A tyrosine on a strand of the target, with two tryptophans nearby, is the landmark of this site on a Spindlin-1-like protein from jawed vertebrates. A 71-residue minibinder meets the site with two helices and a C-terminal strand. Every structure and binding effect described here comes from computation, not measurement.

Target sequence: MMSKKRGRKRSSGELSDTLTPDPNSIVGVRIQHNWRERGNQSKWKGTVLDRLSVNPSLFMVKYDGFDCVYGIELFKDERVSNLQVLSESVVNNKIRIPPEAEELVGKAVEHLFEKEDGEKNEWRGMVLSRAPIMTNWYYITYEKDPVLYMYQLWDDYADGDLRILPEAGNLCLTKGD

Starting binder, the first working design: MSALDRFIEYLMRNADEIQYRAKKAINGDDDDDDDDDDHGTMFRLMEDYNNDLRRKLGARKSPKIVFFIIR

The predicted pose of the binder on its target:
């Protein structure tokens, strides 16, 4: 009788899906959780990119399959359940950081976008900060749409789609006063 | 306090205005009895806003809009 040997994958010492998430150590960690919406539940996987110092209940999450970044109260929002750690750390030291990385923070830029008809339009923006875990990402806002964006700005620079202006940018906090 | 922190405080103080602008950008000026219940979370509204922005700016690179989901 001939025995058949199967290949075997190593999995000993792997993190358990039942690890309790800790808000003090979840930045840079892959997570999954359920999301309840109008009686329906769905499962979401993502990476925790940041925790906001000005509102520490908010965590910035990039979900798999979604283009936006969401600031969500992972530990307080009742629509979030079964929050689990999928891996302990997303190591960001593999990302090549150019020597000029800190020089971008605080600068005004012109960011080139191309419309469907081929017309190009430059959006003037201000680089607000560099992201802590995905350090090739930057927080940025624009005069033409003054909400919060995140971009991998050096990729756009390499494509010729970003021009760094010689003067420091001003944060436009429009208050109407 | 950093420039990012000041800007986030601005966004949080003006969250209703920002949501209104996002709805207007998706729906235009049509203020029909809308489907707030189907867009009852900011999550879906913000993805629709981002998709609309991508169409207007071109698909070459998507902007990564940051949205705050707060009850």

Replacements are always in the binder, and target residues are marked as such.

Q: Does changing Phe43 to Pro, Lys61 to Glu and Lys64 to Gly make the association less stable?

A: Yes, predicted stability falls, and the working design stays. Phe43, in the second helix, lies against target Trp44, Tyr63 and Tyr70, while the loop lysines form salt bridges with target aspartates. The variant cannot be placed reliably. Proline may disturb the helix and glutamate may repel the aspartates, but their effects cannot be separated here.

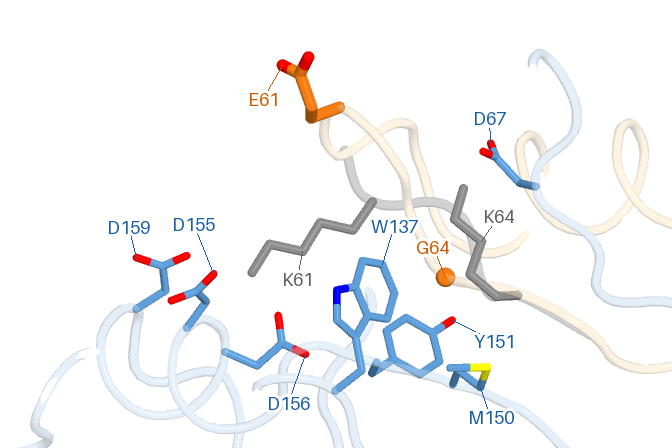
Lys64 to Gly and Lys61 to Glu, old side chains gray and new orange, with target Asp67, Asp156 and Asp159 in blue. Dashes in these pictures mark polar contacts in a single prediction; the text counts only contacts that most of the models share.

Q: Would Met12 to Ser tighten or loosen the grip on the target?

A: Loosen it, by prediction, so methionine stays. From the first helix it rests on target Asn55 and Leu58, whereas serine yields no dependable binding arrangement. A short polar side chain probably covers that leucine poorly.

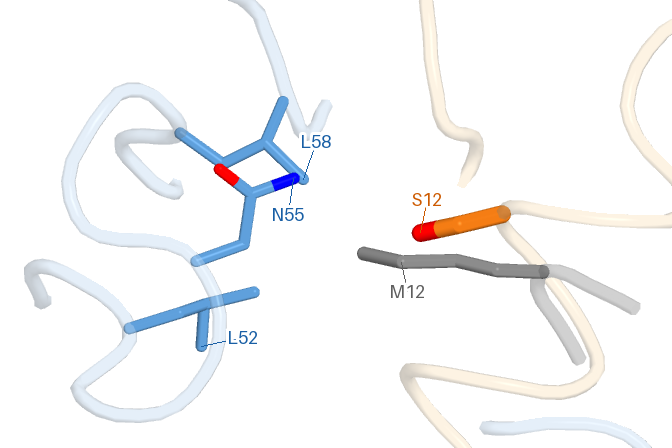
Met12 to Ser beside target Leu52, Asn55 and Leu58.

Q: With Asp37 to Trp and Phe43 to Leu, would the binder hold on more firmly?

A: No, about as firmly in the model, and neither is kept. The loop tryptophan only grazes target Arg79. Leu43 retains target Trp44 and Tyr70 and trades Tyr63 for Phe66, suggesting that another sizeable hydrophobic group can serve among these rings.

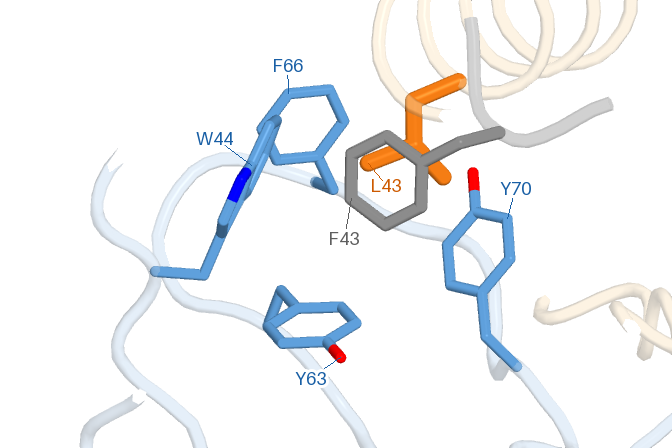
Phe43 to Leu among target Trp44, Tyr63, Phe66 and Tyr70.

Q: Does changing Arg21 to Glu and Glu47 to Phe destabilize the association?

A: No, computed stability is about the same, and the working design stands. Position 21 makes no lasting contact either way. In the second helix, Phe47 gives up glutamate's hydrogen bond to target Tyr70 but lies along target Phe66, Asp67 and Cys68 as the binder shifts. Packing may offset the lost bond.

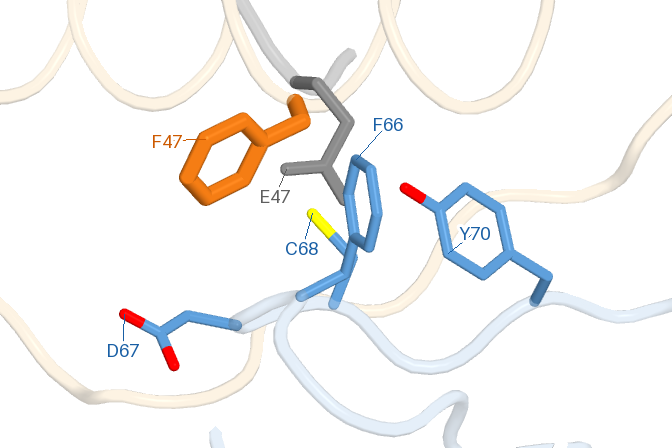
Glu47 to Phe near target Phe66, Asp67, Cys68 and Tyr70.

Q: Would Val66 to Arg tighten or loosen the grip?

A: Tighten it, the prediction says, and Arg66 joins the working design. Valine, on the binder's strand, sits among target Met60, Val69 and Leu148. Arginine instead forms a salt bridge with target Asp145 and a hydrogen bond with target Tyr149. Its backbone partner on the target changes from Leu148 to Val69, and binder Ile65 takes over Lys64's bond to target Met150. The strand apparently slips by one residue, so the gain may reflect both the charge pair and the new alignment.

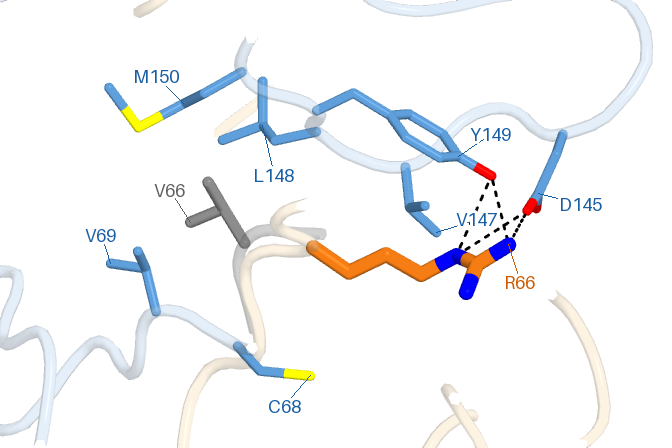
Val66 to Arg with target Val69, Asp145, Leu148 and Tyr149.

Q: With Ile65 to Tyr, would the binder hold more firmly?

A: No, the expected hold is similar, so isoleucine stays. The larger ring reaches target Lys62 and Asp67, but this strand position loses target Cys68 and its backbone bond to target Met150. Gains and losses may cancel.

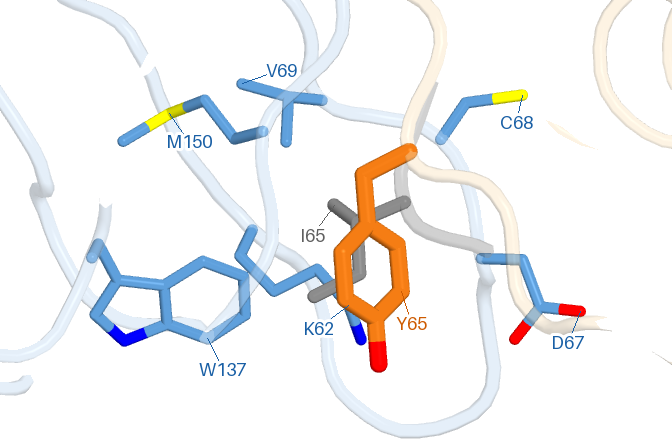
Ile65 to Tyr amid target Lys62, Asp67, Trp137 and Met150.

Q: Does changing Leu4 to Ala and Phe43 to Met make the association less stable?

A: Yes, it is predicted to be far less stable, and both are dropped. Leu4 seats the first helix on target Ser129, Tyr139 and Leu148, while Phe43 now also reaches target Trp35 and Ile72. No trustworthy placement emerges for the variant. Trimming two hydrophobic anchors together is a plausible cause.

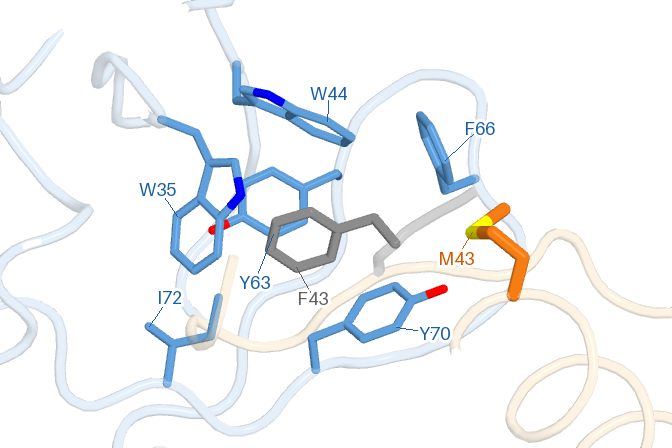
Phe43 to Met, overlaid on the earlier design's pose, with target Trp35, Trp44, Tyr63 and Tyr70.

Q: Would Phe7 to Ile with Lys23 to Arg tighten or loosen the grip?

A: Tighten it, as modelled, and both first-helix replacements carry forward. Ile7 keeps target Thr141, Val147 and Leu148 but releases Leu128 and Pro146. Arg23 approaches the like-charged target Arg38, where lysine had no steady partner. Binder Phe67 gains target Tyr149, yet the contacts do not clearly explain the improvement.

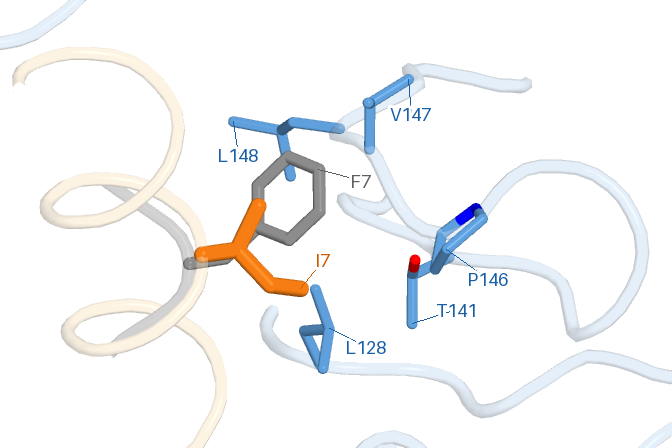
Phe7 to Ile by target Leu128, Thr141, Val147 and Leu148.

Q: Given Phe43 to Val and Arg60 to His, would the binder hold more firmly?

A: No, far less firmly by prediction, so neither is kept. Val43 touches only target Glu37 and Trp44, losing Trp35, Tyr63, Tyr70 and Ile72. In the loop, His60 loses arginine's faint contact with target Glu114 and Glu116. Valine seems too short for the aromatic cluster, though histidine may share the blame.

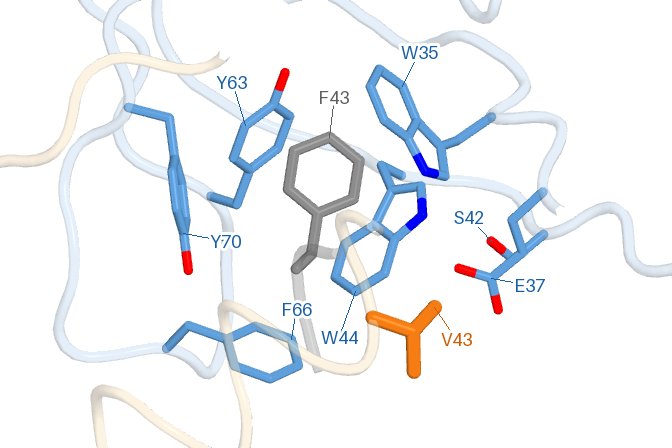
Phe43 to Val with target Trp35, Glu37, Trp44 and Tyr70.

Q: Does Lys64 to Gly alone make the association less stable?

A: No, computed stability rises, and Gly64 enters the working design. Lysine leans on target Phe113, Tyr149 and Tyr151, whereas glycine hardly meets the target. Nearby, binder Arg55 gains a salt bridge to target Glu116, and binder Gly58 a backbone hydrogen bond to target Asn121. Glycine's flexibility may let this loop settle differently.

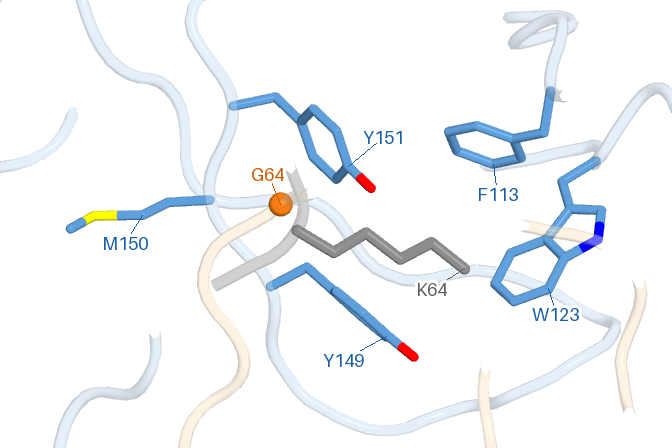
Lys64 to Gly near target Phe113, Tyr149, Met150 and Tyr151.

Q: Would Met12 to Ile, Arg44 to Gln and Ile65 to Tyr together tighten or loosen the grip?

A: Tighten it, in the model, and all three are kept. Ile12 still covers target Leu58, and Gln44 still meets target Phe66. Tyr65 this time preserves the backbone bond to target Met150. In the binder's loop, Ala59 gains a backbone bond to target Glu114, and Arg60 settles against target His111. No single replacement can take the credit.

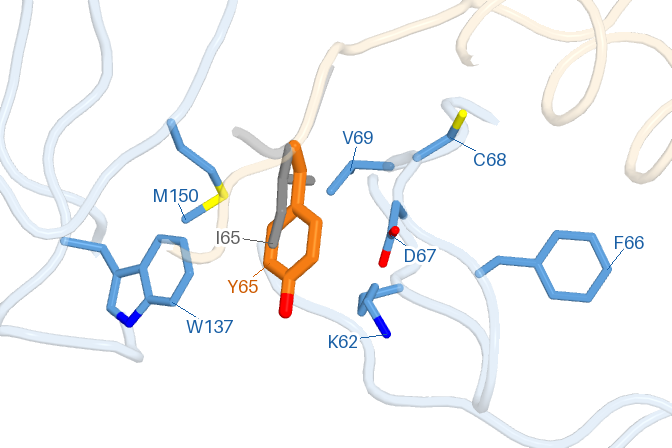
Ile65 to Tyr with target Lys62, Asp67, Val69, Trp137 and Met150.

Q: With Asp5 to Asn and Asp36 to Ala, would the hold be firmer?

A: No, the predicted hold is much the same, and neither is adopted. Position 5, in the first helix, rests on target Val54 with or without its charge. Loop position 36 loses only a glancing contact with target Arg38.

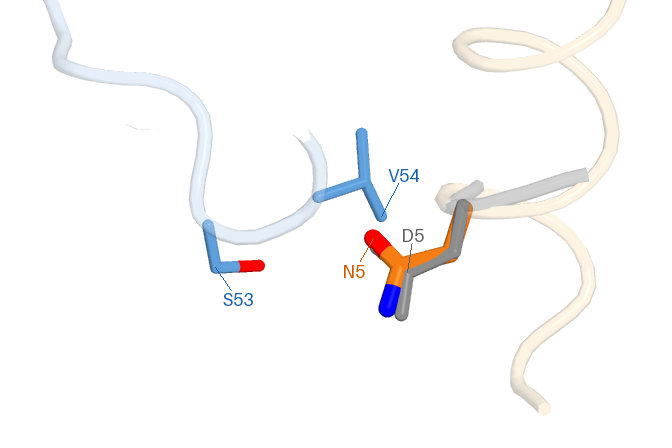
Asp5 to Asn beside target Ser53 and Val54.

Q: Does changing Arg60 to Lys, Arg66 to Ser and Phe67 to His destabilize the association?

A: Yes, predicted stability drops sharply, with no credible bound arrangement, and the working design stands. Arg60 pairs with target Asp156 and Asp161, and Arg66 with target Asp145. Phe67 occupies the hydrophobic patch of target Met60, Val69, Leu148 and Met150. Serine cannot form a salt bridge, histidine is more polar than phenylalanine, and lysine lacks arginine's broad, flat tip. Any of these could contribute.

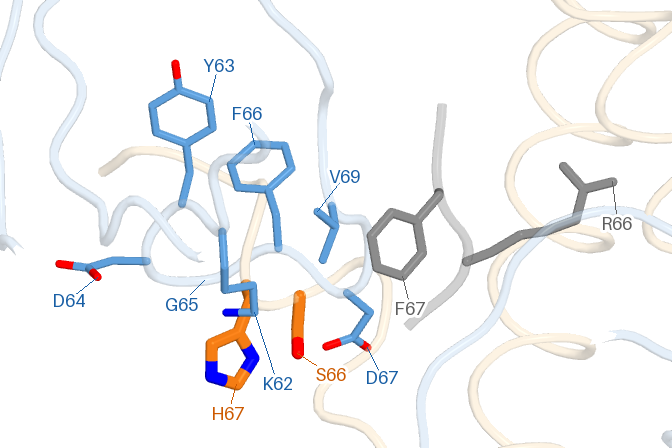
Phe67 to His and Arg66 to Ser, overlaid on the earlier design's pose, with target Lys62, Phe66, Asp67 and Val69.

Q: Would Phe43 to Gln with Glu47 to Gln tighten or loosen the grip?

A: Loosen it greatly, as computed, so both are discarded. Gln43 keeps only target Trp44. Gln47 loses glutamate's hydrogen bond to the backbone of target Asp67 and merely brushes target Phe66. A polar amide probably suits the aromatic cluster poorly, although this step does not isolate it.

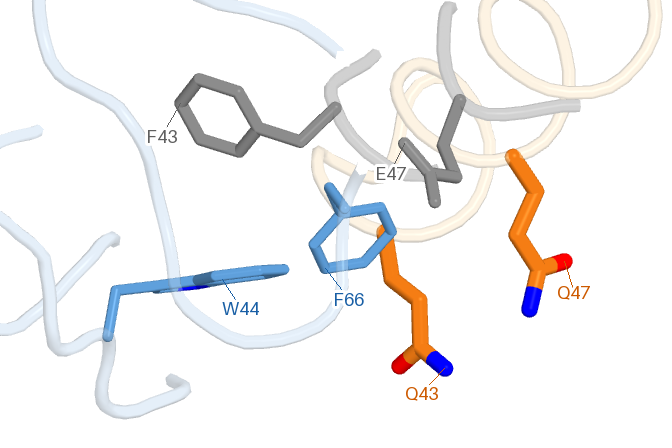
Phe43 to Gln and Glu47 to Gln, with the old binder overlaid on the new pose, near target Trp44 and Phe66.

Q: With Glu47 to Met, would the binder hold more firmly?

A: No, about as firmly by prediction, and glutamate stays. Methionine lies against target Phe66 and Cys68. It gives up the hydrogen bond to target Asp67 but also removes a negative charge beside that acid, perhaps an even trade.

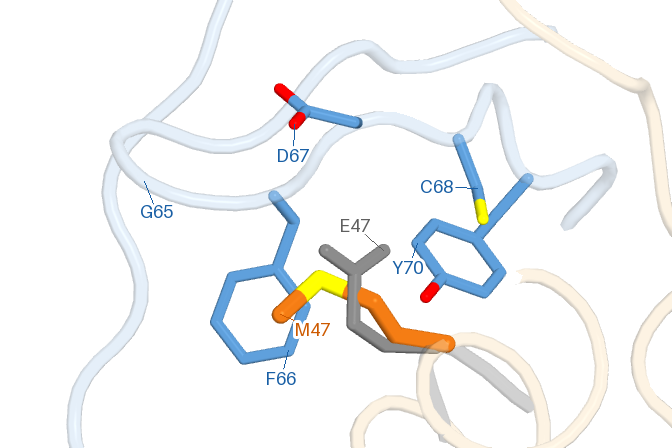
Glu47 to Met alongside target Phe66, Asp67 and Cys68.

Q: Does Ala3 to Tyr make the association less stable?

A: No, modelled stability is about the same, and alanine stays. At the start of the first helix, alanine just skims target Leu128, while tyrosine spreads over target Met126, Leu128 and Leu173. The added contact brings no evident benefit.

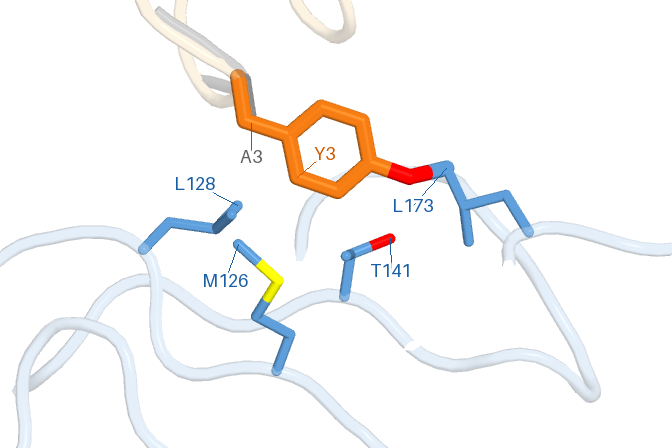
Ala3 to Tyr with target Met126, Leu128 and Leu173.

The best design overall is the working design reached at the eleventh step, and it is predicted to bind far better than the start. It carries Phe7 to Ile, Met12 to Ile, Lys23 to Arg, Arg44 to Gln, Lys64 to Gly, Ile65 to Tyr and Val66 to Arg.

Final sequence: MSALDRIIEYLIRNADEIQYRARKAINGDDDDDDDDDDHGTMFQLMEDYNNDLRRKLGARKSPGYRFFIIR

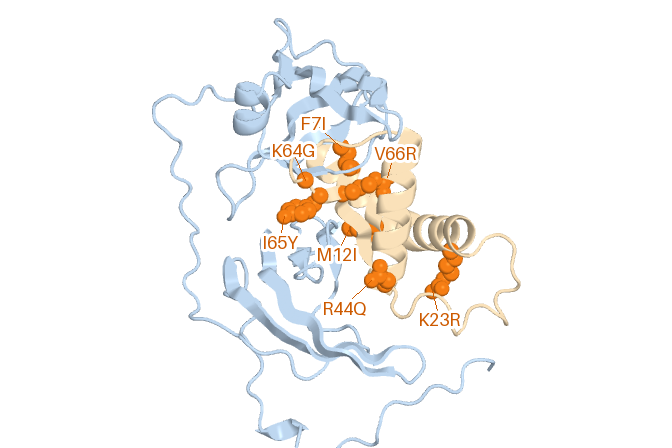
The whole final complex, target pale blue and binder pale orange, with side chains that differ from the start as orange spheres.

Against this target, the predictions favor a binder strand whose backbone pairs with target Val69 and Gly71 on one side and target Leu148 and Met150 on the other. Along that strand they favor arginine at 66, facing target Asp145, and a hydrophobic ring at 67. In the preceding loop, glycine at 64 helps once Arg66 is present, and Arg60 meets target Asp156 and Asp161. Only the gains from Arg66 and Gly64 are shown in isolation.

On the helices, the predictions favor a large hydrophobic side chain at 43 for the cluster around target Trp44 and Tyr70, with phenylalanine retained and leucine apparently tolerated. They also favor nonpolar residues at 4, 7 and 12, while positions 3, 5 and 47 allow more variety. They argue against serine at 12 and, from combined replacements only, against proline, small or polar residues at 43, shrinking Leu4, and giving up Arg60, Arg66 and Phe67 together.